The target was a MORN repeat protein from Magnetobacterium: MLSSAAVFGQCIEGDCVNGQGTAVFDNGDRYTGQWKGGKRDGQGTYELRNGDKFVGGFRDDKASGPGTLTREDGAVITGVWKDGSIAGDATMLKISGKVKRLRGKKDNSNDKK

The starting design was an 83-residue minibinder: MKEKLEEFLQELQQEYAKLEEEKKDDKEAVISIQLLIQIAILMMDGKLGKAEKVMNTPQFKEAEKYHPEAVKKVKELFKEASQ

In silico complex, binder last:
């Protein structure tokens, strides 16, 4: 899951309980996608306030399965997520074509503490 | 159009996961899938100019070697989005 603690959301479109819906959260993030039992579950797009976004699978409010994190500048990190984190090694592909290898221990995560 | 791009992006992400599960050391095949994912996202965001620039790179031409059907589909979707 790509959200901080104490984040509350408001459903602004669709069905944010069991269906397709959009919610805007107190921290400025936004989720558009599938919901099950009031939790993000299925395919969706999570837009972070800083301009980054995640497109991929969710389970129980956390990024899960195949997905892609995109920086505002167009760089992409594609991977398989588990419980909100990339499982294993990943590669960042910049819009320039440059490739940067990301090992399993990240020190530049976009998560907030 | 957005629905077609979303479906294609899901297919590419699943192919990426398949390559990871097989634990192949074929880095070029993996990077080529990421390139196609990048193009799909640029198109979904309405950034067709940037998508076209990526499609005109040697890296995109190399991707045809590894993922010929996916490259064909990217070209078709780009053509549709440009009309």
């Amino acid at each position: 899951m790509l959200s901080s603690a104490a984040v509350f959301g408001q459903c602004i479109e669709g069905d944010c309980v069991n269906g397709q819906g959009t919610a805007v959260f107190d921290n400025g993030d936004r989720y558009t996608g599938q919901w099950k039992g009031g939790k993000r579950d299925g395919q969706g797009t999570y837009e972070l306030r800083n301009g980054d976004k995640f497109v991929g699978g969710f389970r129980d409010d956390k990024a899960s399965g195949p997905g892609t994190l995109t920086r505002e500048d167009g760089a992409v990190i594609t991977g398989v997520w588990k419980d909100g984190s990339i499982a294993g090694d990943a590669t960042m592909l910049k819009i320039s074509g440059k490739v940067k290898r990301l090992r399993g221990k990240k020190d530049n995560s976009n998560d907030k503490k | 159009m957005k629905e077609k791009l979303e479906e294609f992006l899901q297919e590419l992400q699943q192919e990426y996961a398949k390559l990871e599960e097989e634990k192949k050391d074929d880095k070029e095949a993996v990077i080529s899938i990421q390139l196609l994912i990048q193009i799909a996202i640029l198109m979904m965001d309405g950034k067709l100019g940037k998508a076209e620039k990526v499609m005109n790179t040697p890296q995109f031409k190399e991707a045809e070697k590894y993922h010929p059907e996916a490259v064909k589909k990217v070209k078709e979707l780009f053509k549709e989005a440009s009309q």

The site lay mostly on the target's strands. Binder helix 1 ran past target Q43, V55, P66 and T78, while helix 2 covered target T68, V76, T91 and L93 and reached the charged K53. None of the binding was measured, as the structures were predicted and every outcome was inferred from them. Each round mutated the best design so far, the incumbent.

## Round 1

With I31Q, I41L and Y66K installed, the design was predicted to be a superior binder and became the incumbent. On helix 2, L41 kept target T68 and traded T70 for the more hydrophobic V55, a plausible match for leucine. Q31 only grazed target V99, position 66 on helix 4 still had no stable contact, and Q34 picked up target V76 and L93. No single mutation could be credited.

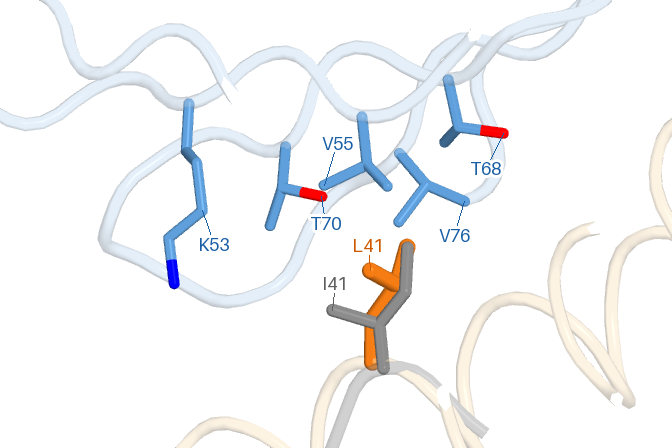
I41L beside target V55, T68 and T70, with the old side chain gray, the new one orange and target residues blue. The close-ups each come from a single predicted structure, whose polar contacts are dashed; the text follows the consensus of the predictions, so the two can differ.

## Round 2

The binder was altered by Y16T, and its predicted grip was greatly loosened. From helix 1, the tyrosine had lain against target T78 and G79 and hydrogen-bonded to the T78 backbone. The variant could not be placed reliably, probably because threonine lacks the ring's reach and surface.

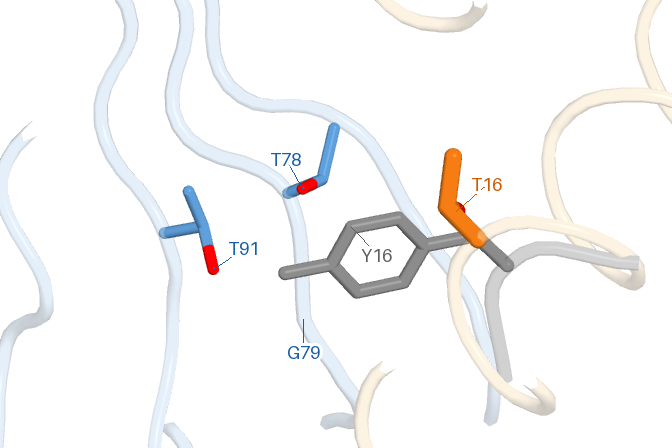
Y16T with target T78, G79 and T91.

## Round 3

The Q10S, Q13H, Y16S and Q38L variant's modelled grip was far looser than before, with no dependable pose. Q10 had touched target Q43, while Q13, Y16 and Q38 had all hydrogen-bonded to target backbone. Removing those anchors from two helices together was probably too much.

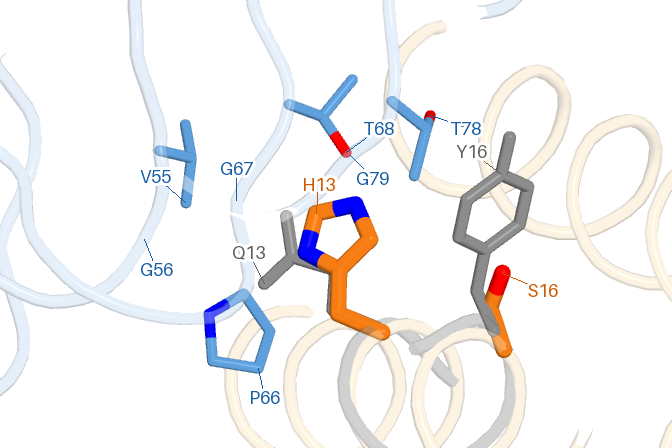
Q13H and Y16S laid onto the earlier pose, near target V55, T68 and T78.

## Round 4

Next came Q10H, Q13S, A17F and E20Q, all on helix 1, and computed binding was far weaker than the incumbent's. No convincing pose emerged. Serine may have been too short to bridge target V55 and T68 as Q13 had, and phenylalanine may have crowded target P66 where A17 had fitted.

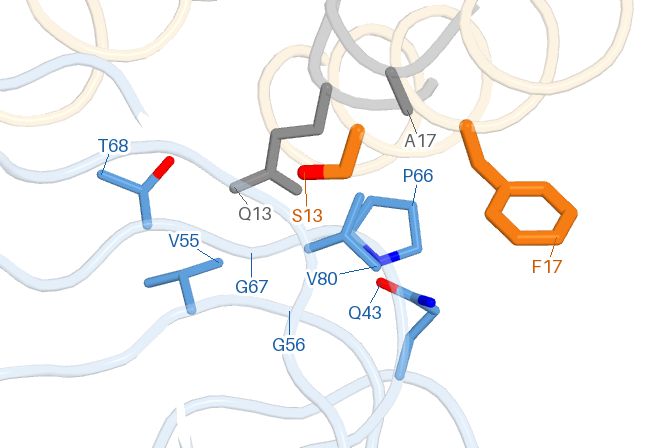
Q13S and A17F near target V55, P66 and T68.

## Round 5

The mutations were A17Y, Q38H, L41V and K50R, and the predicted outcome was a steep decline. Without a reliable pose, possible causes included extra bulk against target P66, loss of Q38's bonds to target G74 and L93, and a shorter reach toward target V55. K50, on helix 3, had only brushed target D73.

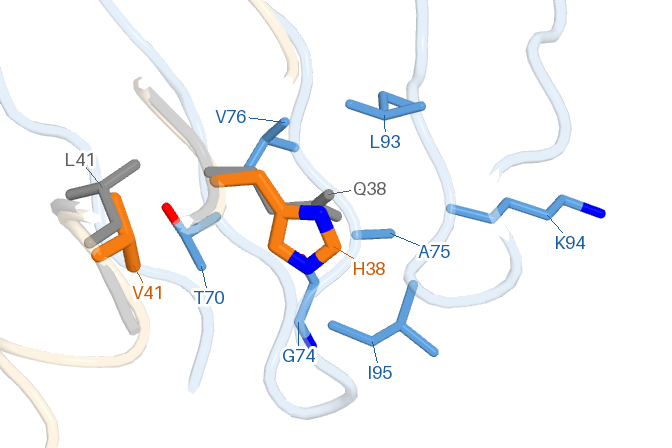
Q38H and L41V laid onto the earlier pose, near target T70, G74 and L93.

## Round 6

With L9V, L35F, L42F and D45E installed, the design was modelled as an inferior binder. V9 hardly reached target V55, and F42 lost target I95, although F35 and E45 kept their partners. Q38 also lost both backbone hydrogen bonds, perhaps because the new rings displaced helix 2. New contacts between Y16 and target T91 did not compensate.

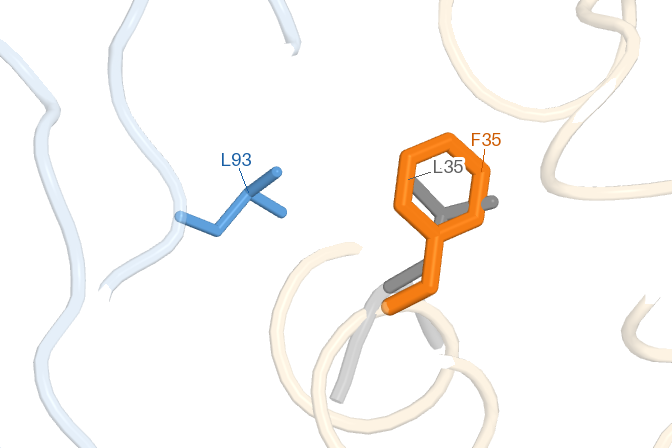
L35F beside target L93.

## Round 7

Q34V altered helix 2, and the predicted grip was tightened, so it was carried forward. Glutamine had hydrogen-bonded to the backbone of target T91, whereas valine nestled among target T78, T91 and L93. Threonine methyl groups and a leucine plausibly suit a compact hydrophobic residue. Y16 also gained packing and hydrogen bonds with target T91, though Q38 gave up its backbone bonds.

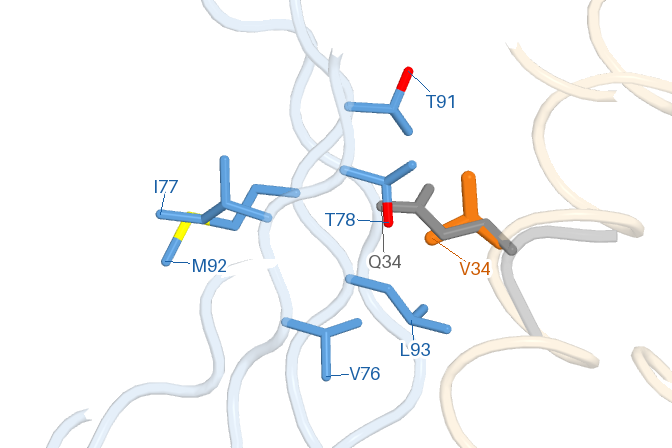
Q34V among target T78, T91 and L93.

## Round 8

The E20Q variant's computed grip was about as tight as before, and the incumbent stayed. E20, on helix 1, had formed a salt bridge with target R101, while neutral glutamine only skimmed target D89 and T91. The bridge apparently added little, as often happens when water competes for charges.

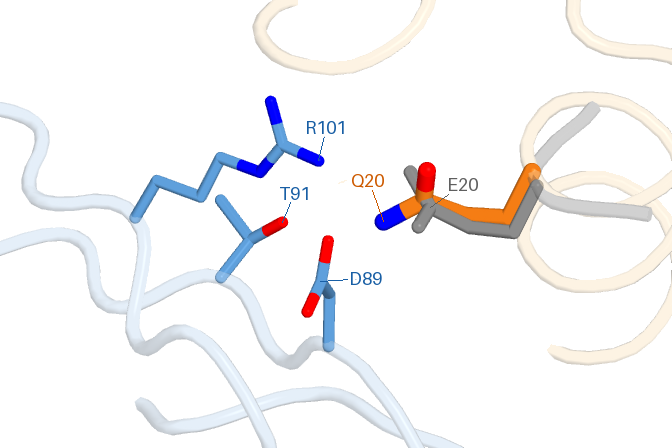
E20Q with target D89, T91 and R101.

## Round 9

For Q13M, A17E and I37Q, predicted binding was far weaker than the incumbent's. The binder adopted a different pose, with M13 against target G57 and P66, and E17 without a lasting partner. I37 had rested on target T68 and T78, but Q37 bonded to the backbone of target P66 and G67. Methionine cannot reproduce Q13's hydrogen bonds, which may have helped hold the original alignment.

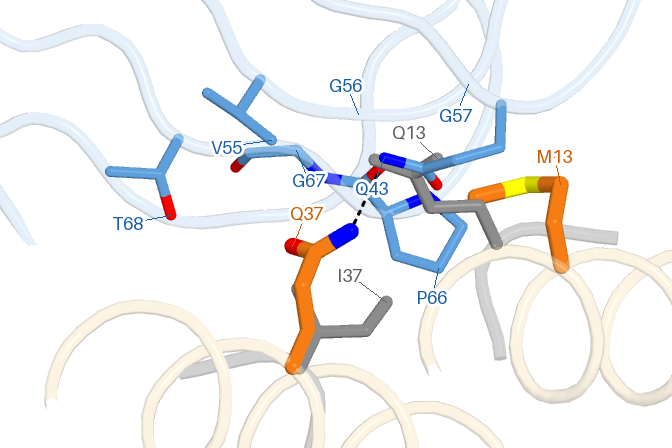
Q13M and I37Q near target G57, P66 and G67, with the old binder laid onto the new pose.

## Round 10

One mutation was made, D45E, and the predicted outcome was essentially no change. Either acid on helix 2 formed the salt bridge with target K53, suggesting that the flexible lysine tolerated the extra length. D45 was retained.

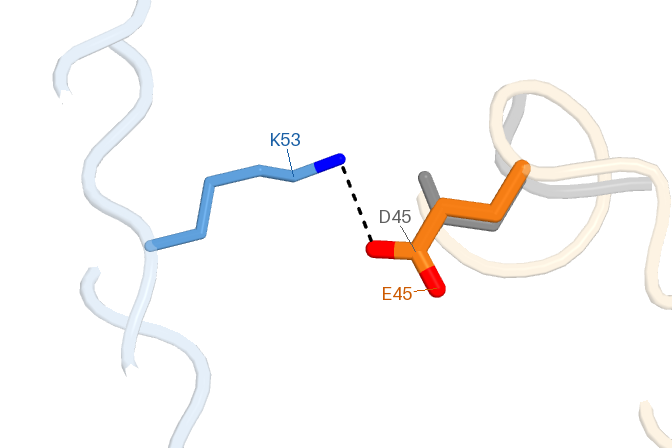
D45E beside target K53.

## Round 11

With L9F, Q10R and L41F installed, the design was predicted to be a poorer binder. F9 added target T68 to V55, R10 stayed on target Q43, and F41 left target V55 and T68 for T70. Two rings may have competed for a patch that two leucines had shared comfortably.

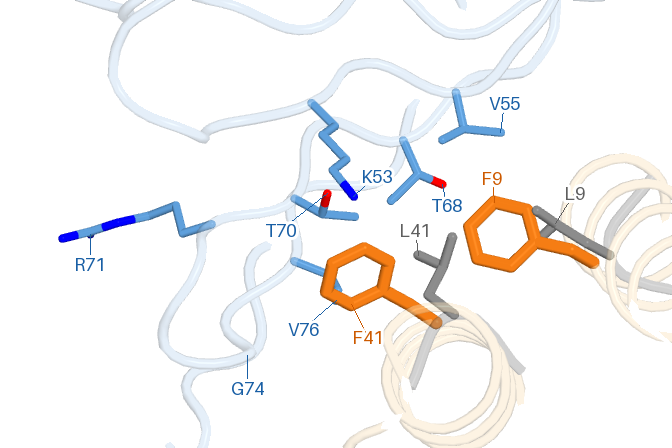
L41F and L9F near target V55, T68 and T70.

## Round 12

The binder received L9M, Q13Y, E20L and L41R, and its modelled grip was loosened. In a shifted pose, Y13 spread over target V55, G56, P66 and G67, L20 met target P66, and R41 hydrogen-bonded to target G51 and T70. However, M9 left target V55 and Y16 lost its bond to target T78. The new contacts seemingly did not repay those losses.

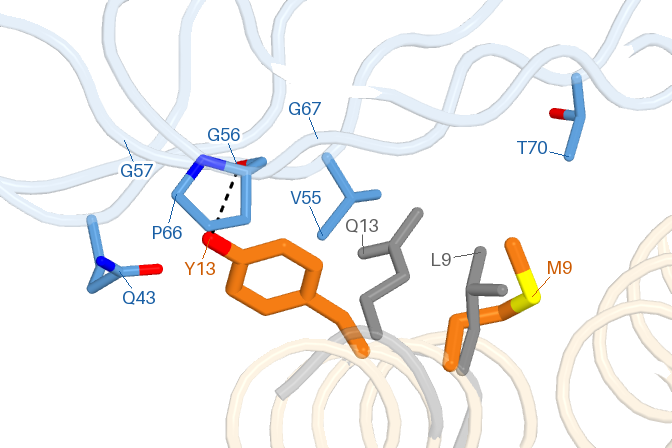
Q13Y and L9M near target V55, P66 and T70, with the old binder laid onto the new pose.

## Round 13

The V34N variant's predicted grip was far looser than before. Asparagine hydrogen-bonded to target T78 but surrendered valine's packing against target T78, T91 and L93. Even the original glutamine had packed here, perhaps through its longer carbon chain, so nonpolar contact seemed to matter more than a hydrogen bond.

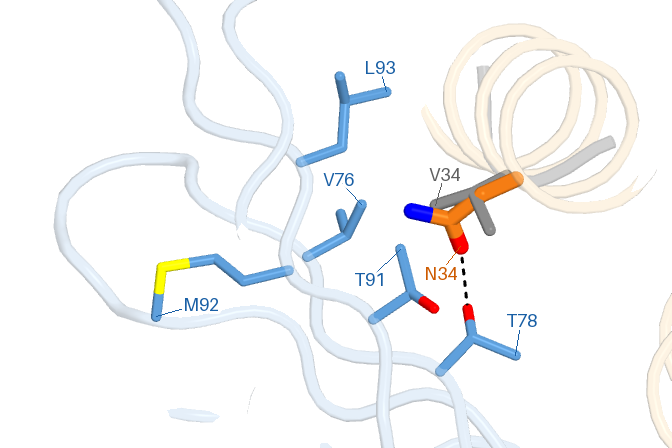
V34N among target T78, T91 and L93.

## Round 14

For E6L, D25K, V30I and Q59N, computed binding was stronger than the incumbent's, and all four were kept. Each made only glancing contact: L6 with target V55, K25 with target R101, I30 with target T91 and R101, and N59 with target G97. Those touches did not explain the gain. It may have been indirect, since Q38 recovered its bonds to target G74 and L93, and loop residue K47 bonded to the backbone of target E72.

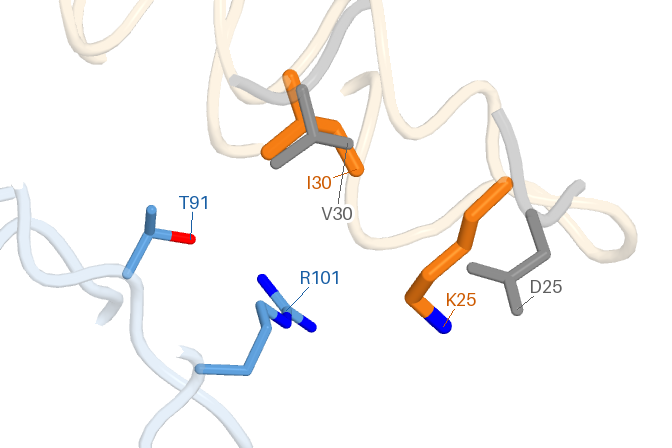
V30I and D25K near target T91 and R101.

## Round 15

The mutation was K18R, and the predicted outcome was no real change, so K18 stayed. Neither side chain engaged the target steadily from this helix 1 position, and the charge was conserved.

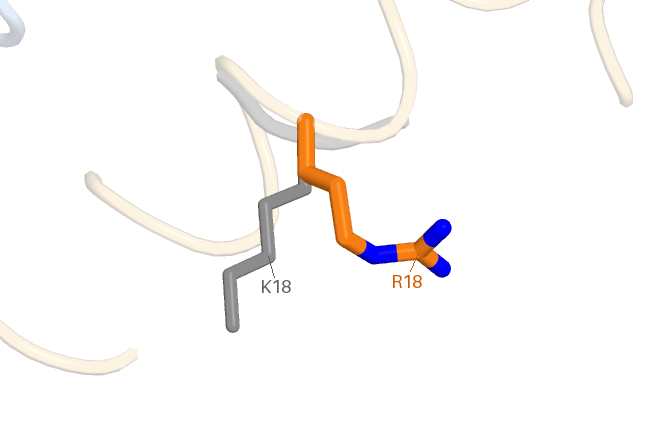
K18R, with no target residue close enough to draw.

## Round 16

With E7K installed, the design was modelled as a roughly equivalent binder and was not adopted. This helix 1 position had no lasting target contact before or after, which probably made the charge reversal harmless.

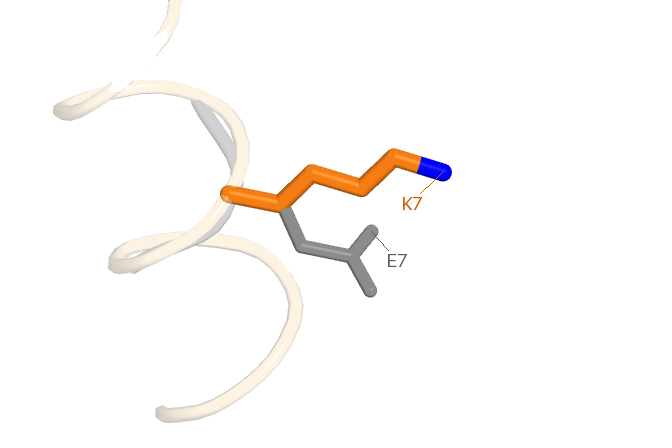
E7K, with no target residue near enough to show.

## Round 17

The binder was altered by Q14Y, V34W, Q38T and L41Q, and its expected grip was greatly loosened. No trustworthy pose remained. Tryptophan may have overfilled valine's niche, threonine probably fell short of Q38's backbone partners, and L41Q made a packing residue polar. Q14 had only grazed target P66.

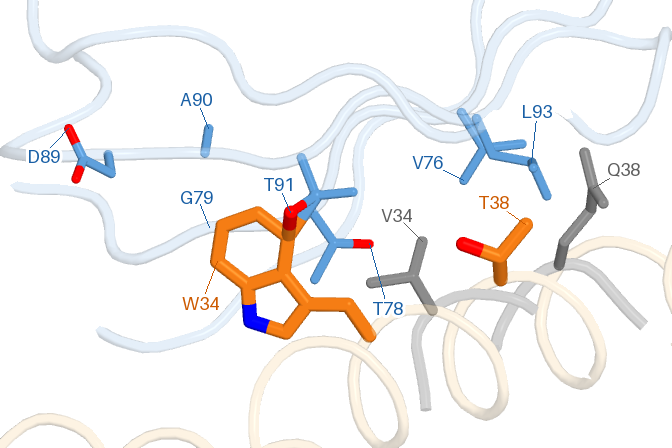
Q38T and V34W near target V76, T78, T91 and L93.

## Round 18

The A17V, L35N and L42Q variant's computed grip was much looser than before. The pose shifted, and none of the new residues held a contact, whereas A17 had met target P66 and L35 target L93. Q38 and K47 lost their backbone bonds too. Swapping two leucines for amides plausibly unseated helix 2, though the larger residue at 17 may have contributed.

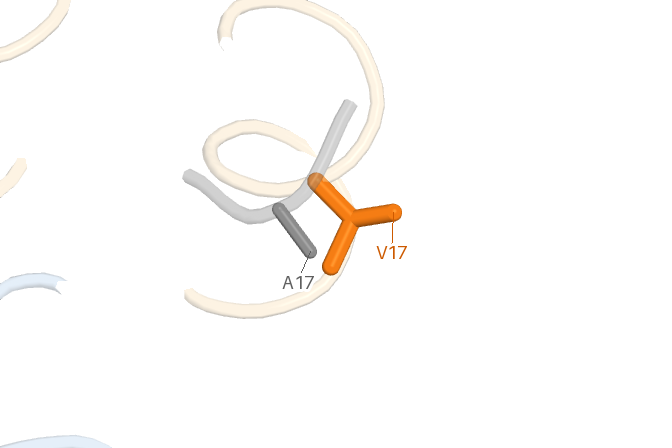
A17V, with the old binder laid onto the new pose and no target residue close enough to draw.

## Round 19

For Y16D, predicted binding was weaker than the incumbent's. Aspartate merely brushed target T78 and G79, losing tyrosine's packing and its hydrogen bonds to target T78 and T91. E20 bonded to target T91 and K25 paired with target D89, but apparently neither could replace the ring.

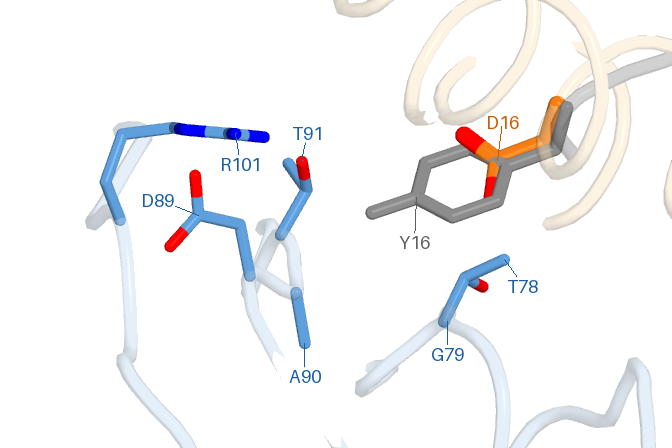
Y16D near target T78, G79, D89 and T91.

## The resulting design

The best design came from round 14 and carried E6L, D25K, V30I, I31Q, Q34V, I41L, Q59N and Y66K: MKEKLLEFLQELQQEYAKLEEEKKKDKEAIQSIVLLIQIALLMMDGKLGKAEKVMNTPNFKEAEKKHPEAVKKVKELFKEASQ

It was predicted to bind far better than the start, through a confidently modelled interface.

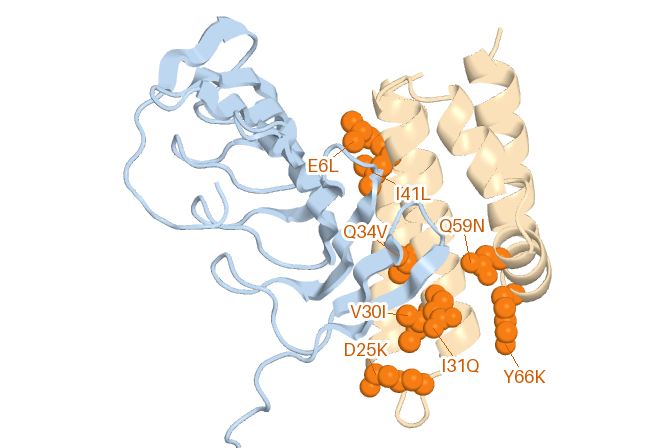
The final complex, with the target pale blue, the binder pale orange and side chains that differ from the start as orange spheres.

The clearest preferences, backed by single mutations, were at binder positions 16 and 34. The predictions favored tyrosine at 16, whose ring and hydroxyl could span target T78, G79 and T91, and a compact hydrophobic valine at 34, against target T78, T91 and L93.

On the less direct evidence of combined mutations, they favored glutamines at 13 and 38 to hydrogen-bond with target backbone, a small residue at 17 beside target P66, and aliphatic side chains at 9, 35, 37 and 41 over target V55, L93 and T68. Either acid served at 45, and positions 7, 18 and 20 tolerated the substitutions tried.

The predictions argued against short polar residues at 16 or 34 and, more tentatively, against adding large rings to the interface or making helix 2's packing residues at 35, 37 and 41 polar.